# A minibinder along the strand edge of an SDR oxidoreductase

A phenylalanine in a loop near the target's N-terminus is the only aromatic residue in this binding site. Around it lie an arginine, a largely hydrophobic β-strand and one face of a helix. The target is an SDR family NAD(P)-dependent oxidoreductase from Pseudomonadota, and the sequence may cover just one domain. The binder is a 92-residue miniprotein.

Target: MSQTMTTSPQHDLPFAGRVAIVTGAASGIGLATVELLHAQGARIVAVGRGDNVKALARDSIVPLVADVAQEASAARAVDTALSEFGQLDILVNNAVSSSTALGRDEP

Starting binder: MKYRDLKGNEHEAELISRRVDEDEIRVEFRLAGGNYLEIILDKKTKFLTLNIITKEGILQITAKPESNPFELIHVLFGLSEEEFRKLKKLFE

The two are predicted to dock like this:
Amino acid sequence: MSQTMTTSPQHDLPFAGRVAIVTGAASGIGLATVELLHAQGARIVAVGRGDNVKALARDSIVPLVADVAQEASAARAVDTALSEFGQLDILVNNAVSSSTALGRDEP
Amino acid sequence: MKYRDLKGNEHEAELISRRVDEDEIRVEFRLAGGNYLEIILDKKTKFLTLNIITKEGILQITAKPESNPFELIHVLFGLSEEEFRKLKKLFE
């Protein structure tokens, strides 16, 4: 393949040509991360547990309905990044964890 | 370090620690709202890990050196060019 990327003088998008997986992508900070990275040229696999992640589908955003707490779902997300975009560069793991709430009581 | 939240509001992050050893450089900031940012550079692989820590959980971002990983912080936190240069110096 000769020319899809190399002839574009796309010099202002910091993540042009980069591929990210974003989990928890349908809401909150995960969604904001998808929007920011995509606006900056990234291609994204947007992973969420519910079908509402499908609303993110657009050019260069591929939704994946999966529960990434399951090991097989993490493999599916990687396989999707590789099959759809040919690489994986950035992993955004948007986890809600009670371990943070247990409090490291450091100032 | 001045940064911008997702609504465009400017806040001040407070540097609370910088630790350097032979394996990594680890920097922690206190953010607005009782949140924290931890930035870890692996000195051998040059992978960058960002941990944004809230009472709701951790957003962890891991990026290959080829992906221009400091730019993640620049973009996600809306840093001015001056603040971005200051941030990068913490990892030199």

Every structure and outcome here is a prediction, with no affinity measurement behind it.

In the starting model, the binder's sixth strand pairs with the target's backbone from Asp89 to Ala95. Binder Leu6 and Leu59 reach the target helix at Ala32 and Ile29, respectively, while the binder's own helix covers target Phe15. Each mutant carries two edits to the binder and is compared with the current lead, initially the starting design.

## The Arg18 end of the site

Mutant 1, Ser67→Gln + Leu72→Met, ranks worse than the starting design. Gln67 gains a hydrogen bond to target Arg18 but gives up serine's contact with Ile90. Met72 meets target Phe15 and Ile90 just as leucine does. An exposed hydrogen bond competes with water, so it may not repay the lost packing and the more flexible side chains.

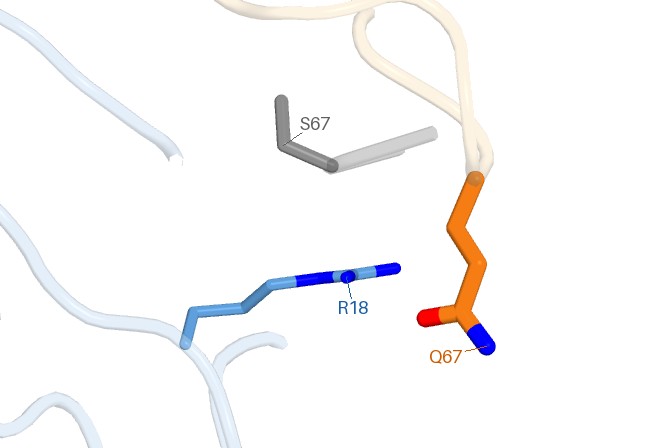
Ser67→Gln near target Arg18, with the old binder laid onto the new pose, the old side chain gray, the new one orange and target residues blue. In every panel, a dashed line is a polar contact in that particular model; some don't hold up in repeat predictions, and the text doesn't count them.

Mutant 2, Ile16→Met + Glu66→Phe, is about level by the score and is not kept. Binder position 16, in the second strand, has no lasting target contact with either side chain. Phe66 loses the loop's backbone hydrogen bond to target Arg18 and only grazes that residue, which suggests that the bond is dispensable.

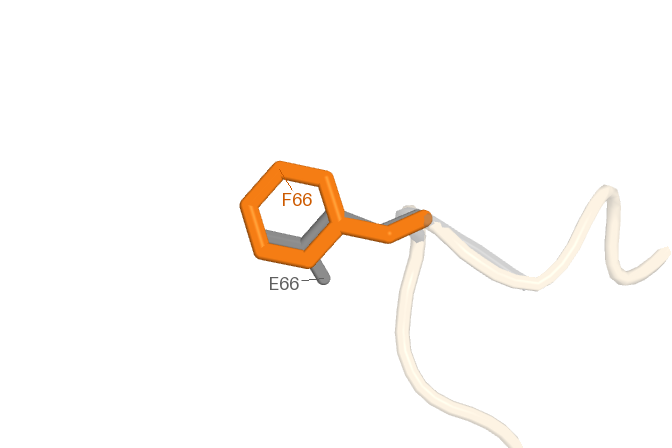
Glu66→Phe, with no target residue near enough to be drawn.

## The paired strand and the target helix

Mutant 3, Leu6→Phe + Thr62→Ile, is predicted to strengthen binding and becomes the current lead. From its loop, Phe6 rests against target Ile29 as well as Ala32, the residue leucine reaches. Ile62 retains the backbone pairing with target Leu91 and, like threonine, is β-branched and well suited to a strand. Broader coverage of the nonpolar helix face is a plausible cause, though the edits are not tested separately.

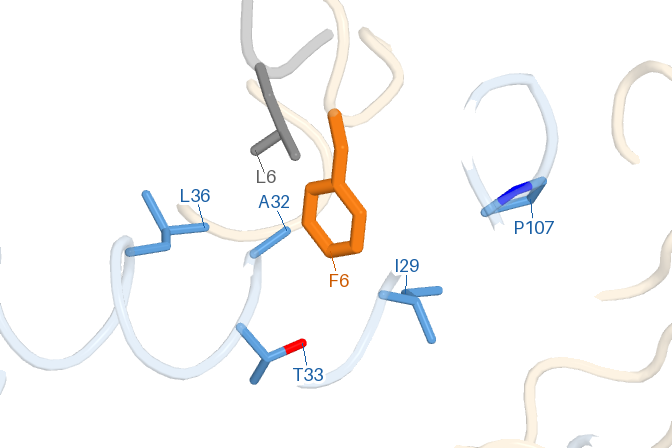
Leu6→Phe with target Ile29, Ala32, Thr33 and Leu36.

Mutant 4, Glu56→Gln + Ile62→Leu, is inferior by the score. In the loop before the pairing strand, Glu56 makes a backbone hydrogen bond with target Ser97 and touches Ala101, whereas Gln56 holds no persistent contact. Leu62 still pairs with target Leu91, but binder Ile58 loses its backbone bond to Ala95. This end of the pairing appears to fray.

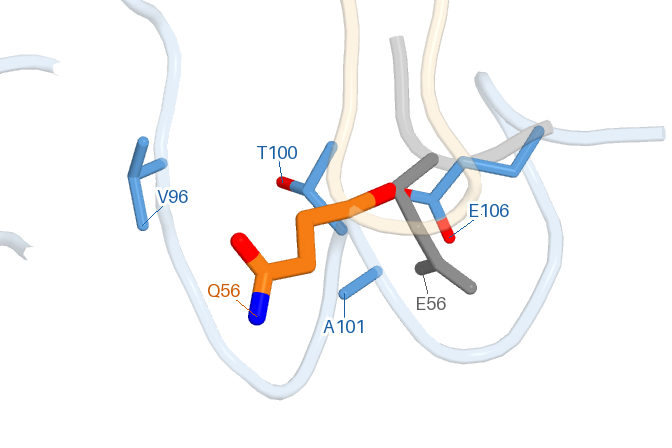
Glu56→Gln with target Val96, Thr100 and Ala101.

Mutant 5, Ile58→Leu + Leu59→Phe, ranks better, and both edits carry forward. Leu58 preserves the backbone bond to target Ala95. In the preceding lead, Leu59 touches target Ile29 and Asn94; Phe59 adds Thr33 and Val92, and the neighbouring binder Gln60 gains a further hydrogen bond to Asn93. Binder Ser67 slips off target Arg18. The ring probably fills the space between the target's helix and strand more completely.

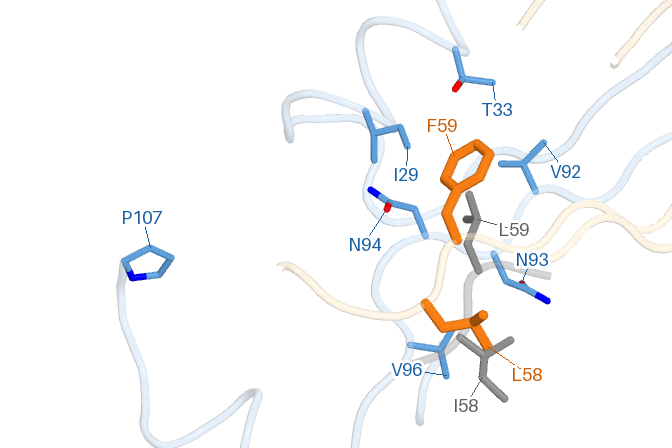
Leu59→Phe and Ile58→Leu with target Ile29, Thr33, Val92, Asn93 and Asn94.

Mutant 6, Leu58→Ser + Lys64→Val, is predicted to weaken binding greatly. Ser58 keeps the pairing with target Ala95 and even adds a contact with Leu102. At the strand's other end, Val64 stays paired with target Asp89 but lacks lysine's hydrogen bond to the Leu88 backbone. Removing a positive charge beside Asp89 may hurt, as may putting a small polar residue in the strand.

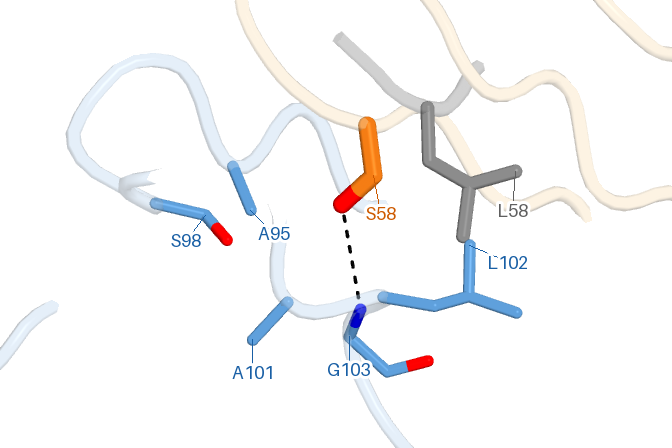
Leu58→Ser with target Ala95, Ser98, Ala101 and Leu102.

Mutant 7, Phe59→Ile + Asn68→Glu, ranks far worse. Ile59 reaches only target Ile29, abandoning Thr33, Val92 and Asn94. The bond from binder Leu58 to target Ala95 disappears, as does the extra bond from Gln60 to Asn93. Glu68 loses only the faint contact that asparagine has with target Pro14 and Phe15, so the smaller side chain at 59 is the likelier cause.

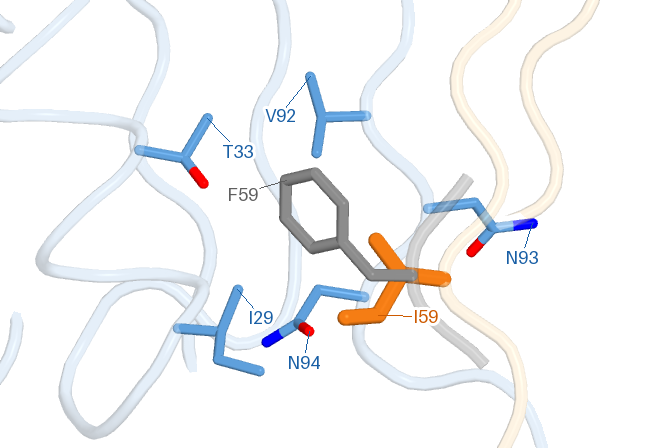
Phe59→Ile with target Ile29, Thr33, Val92, Asn93 and Asn94.

## Around target Phe15 and Asn93

Mutant 8, Glu66→Asp + Leu72→Ile, is superior by the score and takes over as the current lead. Asp66 keeps the backbone bond to target Arg18, although its charge lies close to the like charge of Asp89. Ile72, in the binder helix, covers target Phe15 and Ile90 as leucine does. Elsewhere, binder Phe6 gains target Leu36 and Ser67 returns to Arg18. The edited residues' contacts do not explain the gain, but the binder may settle more snugly overall.

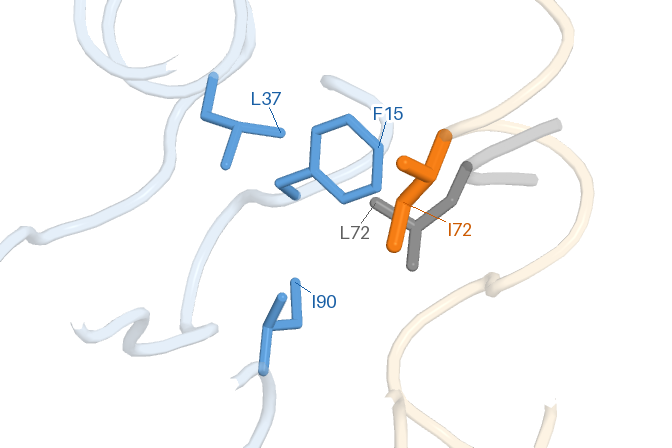
Leu72→Ile with target Phe15, Leu37 and Ile90.

Mutant 9, Leu31→Val + Gln60→Thr, ranks worse. Val31, in the binder's third strand, loses leucine's slight contact with target Ala101. Thr60 maintains the backbone pairing with target Asn93 but not glutamine's additional hydrogen bond. Threonine is polar too, yet probably too short to supply it.

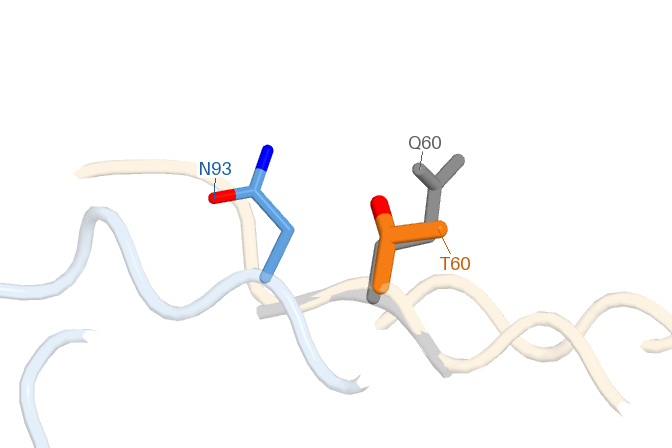
Gln60→Thr beside target Asn93.

Mutant 10, Ala32→Pro + Phe59→Ile, is far inferior by the score. Binder Ala32 brushes target Leu102 and Gly103, while proline makes no stable contact and, lacking a backbone NH, may disturb the third strand. Ile59 holds target Ile29 and Asn94 but leaves Thr33 and Val92, and binder Gln60 again loses its extra bond to Asn93. Either edit could be costly.

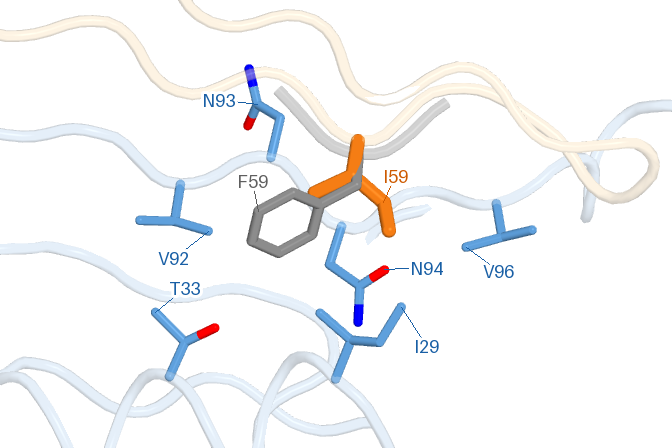
Phe59→Ile with target Ile29, Thr33, Val92, Asn94 and Val96.

## The flanking loops and the binder helix

Mutant 11, Phe6→Tyr + Asn35→Tyr, is predicted to weaken binding. The pose shifts, and Tyr6 lies against target Gly28, Ile29 and Ala32, without the contacts Phe6 now has with Leu36 and Leu102. In the binder's fourth strand, Tyr35 cannot replace asparagine's hydrogen bond to the target Ala101 backbone. That loss may matter, and a hydroxyl at position 6 may fit poorly among leucines.

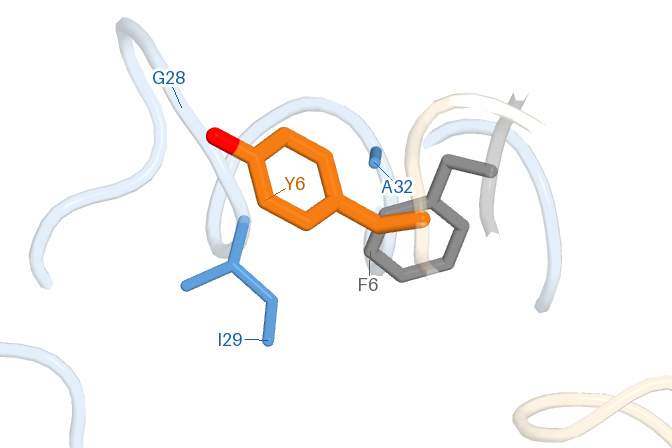
Phe6→Tyr with target Gly28, Ile29 and Ala32, the old binder laid onto the new pose.

Mutant 12, Val75→Ile + Leu76→Val, ranks much worse. Both edits lie in the binder helix. Ile75 adds target Phe15 to valine's contacts with Leu36 and Gln40. Leu76 lightly touches target Thr33, Leu36 and Leu102, but Val76 grazes only Leu36. The pose moves, perhaps because redistributing bulk changes how the helix sits. The contacts alone do not account for so large a drop.

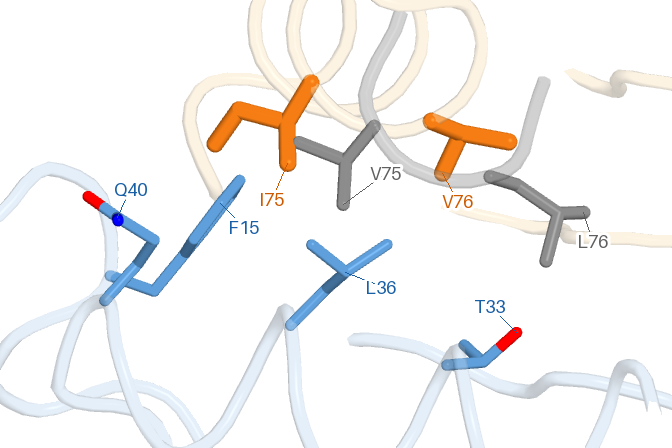
Val75→Ile and Leu76→Val with target Phe15, Thr33, Leu36 and Gln40.

Mutant 13, Tyr3→Trp + Phe59→Met, is predicted to weaken binding sharply. Tyr3, in the binder's first strand, leans on target Leu102 and hydrogen-bonds to its backbone; tryptophan does neither. Met59 reaches the same target residues as phenylalanine, yet the extra bond from binder Gln60 to target Asn93 is lost. The missing tyrosine may explain the result, or a flexible methionine may support the strand less well than a ring.

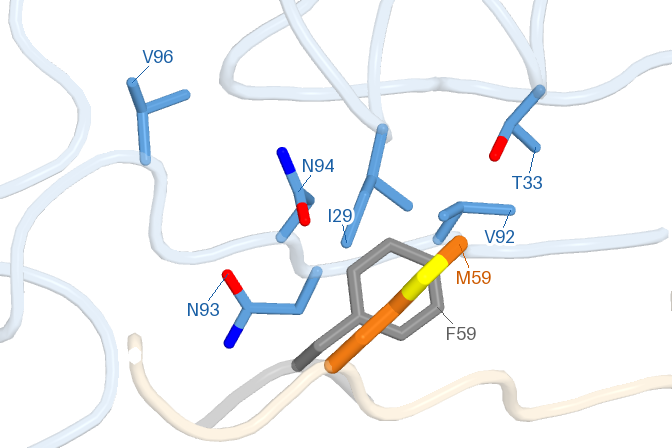
Phe59→Met with target Ile29, Thr33, Val92, Asn93 and Asn94.

Mutant 14, Glu56→Asp + Glu71→Asp, is inferior by a wide margin on the score. In the current lead, Glu56 touches target Val96 and hydrogen-bonds to Ser98. Asp56 merely skims Ser97, and the pose changes. Asp71 retains the contacts with target Pro14 and Phe15, although aspartate favors a helix less than glutamate does. With both charges conserved, side-chain length is the likely issue.

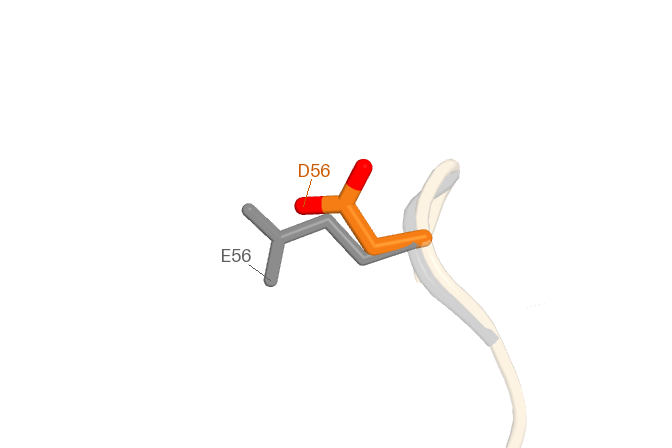
Glu56→Asp, with the old binder laid onto the new pose and no target residue close enough to show.

Mutant 15, Glu56→Asn + Gln60→Ala, ranks far worse. Asn56 loses hold of target Val96 and Ser98, Ala60 keeps only the backbone pairing with Asn93, and the binder shifts. Neither the shorter aspartate and asparagine nor the neutral glutamine reproduces glutamate's contacts at 56, which suggests that both reach and charge count.

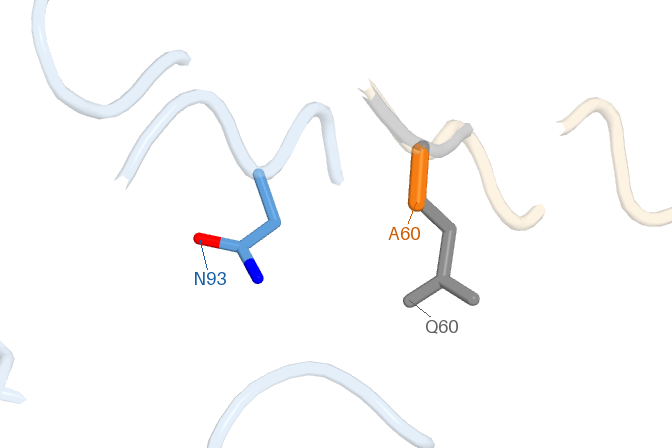
Gln60→Ala beside target Asn93, with the old binder laid onto the new pose.

## The edges and center of the interface

Mutant 16, Phe6→Arg + Asp66→Gly, is predicted to weaken binding substantially. In an altered pose, Arg6 makes only glancing contact with target Gly28, Ile29 and Ala32 and none with Leu36 or Leu102. Gly66 keeps the backbone bond to target Arg18 and removes the like charge near Asp89. A charged side chain on the nonpolar helix face is the more probable problem, though glycine may also loosen its loop.

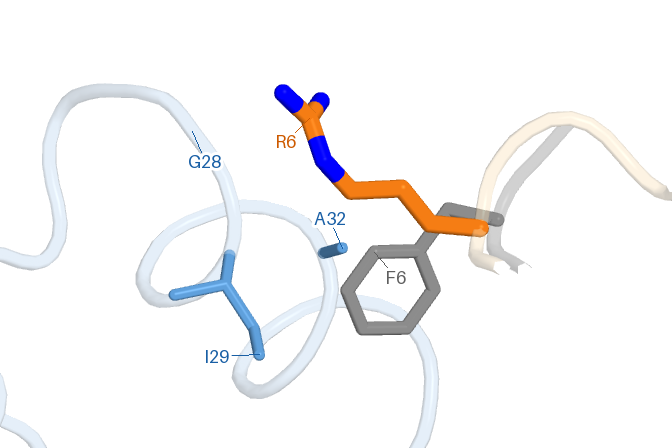
Phe6→Arg with target Gly28, Ile29 and Ala32, the old binder laid onto the new pose.

Mutant 17, Ala32→Tyr + Asp66→Trp, leaves the ranking essentially unchanged, so the current lead stands. Binder Tyr32 brushes target Gly103 but no longer Leu102. Trp66 trades the backbone bond and the nearby like charge for packing against target Phe15, Arg18 and Ile90, while binder Ser67 loses Arg18 and Ile90. Binder Val75 gains target Pro14 and Phe15, and Glu56 pairs with Ser97. Tryptophan seems largely to take over surface that the binder already covers.

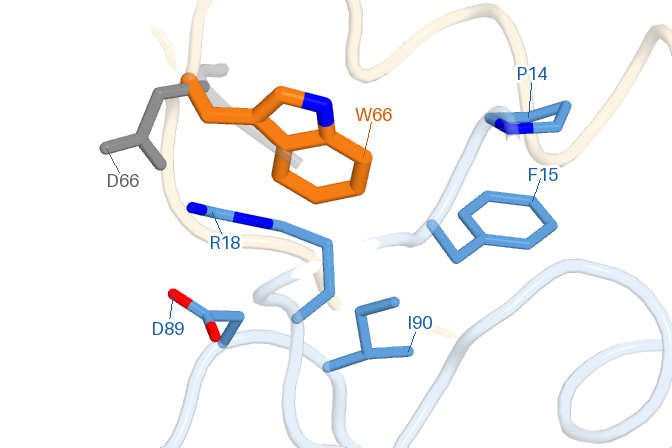
Asp66→Trp with target Pro14, Phe15, Arg18, Asp89 and Ile90.

Mutant 18, Phe59→Ile + Glu71→Ser, ranks far below the current lead. Ile59 again misses target Thr33 and Val92, and the shorter Ser71 keeps Phe15 but loses Pro14. The pose shifts, and the bonds from binder Leu58 to target Ala95 and from the Gln60 side chain to Asn93 are lost. Isoleucine at 59 accompanies a large drop with each of three different partner edits, strong but indirect evidence that it underfills this space.

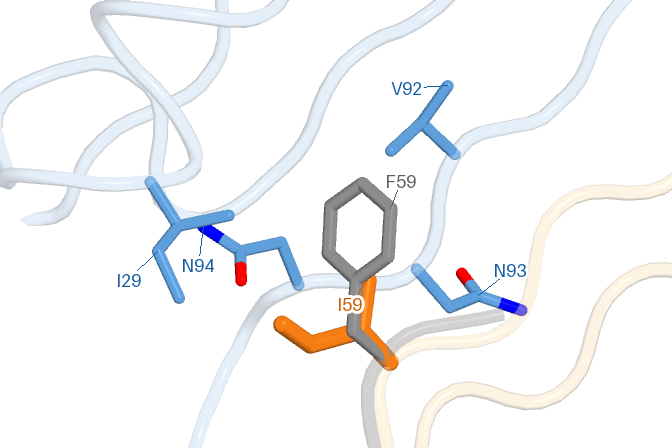
Phe59→Ile with target Ile29, Val92, Asn93 and Asn94, the old binder laid onto the new pose.

## The interface as a whole

The best design is mutant 8, which carries Leu6→Phe + Ile58→Leu + Leu59→Phe + Thr62→Ile + Glu66→Asp + Leu72→Ile relative to the start. It ranks far better than the starting design, and its interface is predicted with confidence.

Final binder: MKYRDFKGNEHEAELISRRVDEDEIRVEFRLAGGNYLEIILDKKTKFLTLNIITKEGLFQIIAKPDSNPFEIIHVLFGLSEEEFRKLKKLFE

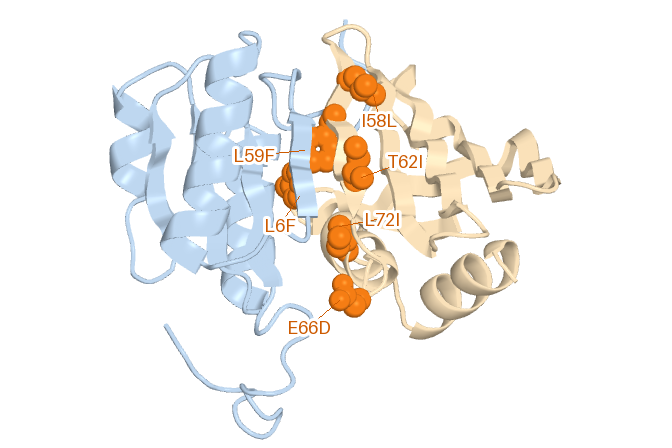
The final complex, with the target pale blue, the binder pale orange and the side chains that differ from the start as orange spheres.

Because the edits come in pairs, preferences at single positions remain inferences. The predictions favor a binder strand paired along target Asp89 to Ala95, supported by phenylalanines at binder positions 6 and 59. Phe59 bridges the target's helix and strand, while Phe6 covers Ile29, Ala32 and Leu36. Nonpolar Leu58 and Ile62 suit the strand, and Glu71, Ile72 and Val75 suit the binder helix where it meets target Phe15, Ile90 and Leu36.

Around this core, the models favor keeping polar residues that reach their partners: binder Gln60 for target Asn93, Glu56 for Ser98, Tyr3 and Asn35 for the backbone of Leu102 and Ala101, and Lys64 beside Asp89. Position 66 appears tolerant of acidic and aromatic side chains alike. The predictions argue against isoleucine at 59, a hydroxyl or charge at 6, shorter residues at 56 and 60, and proline in the third strand.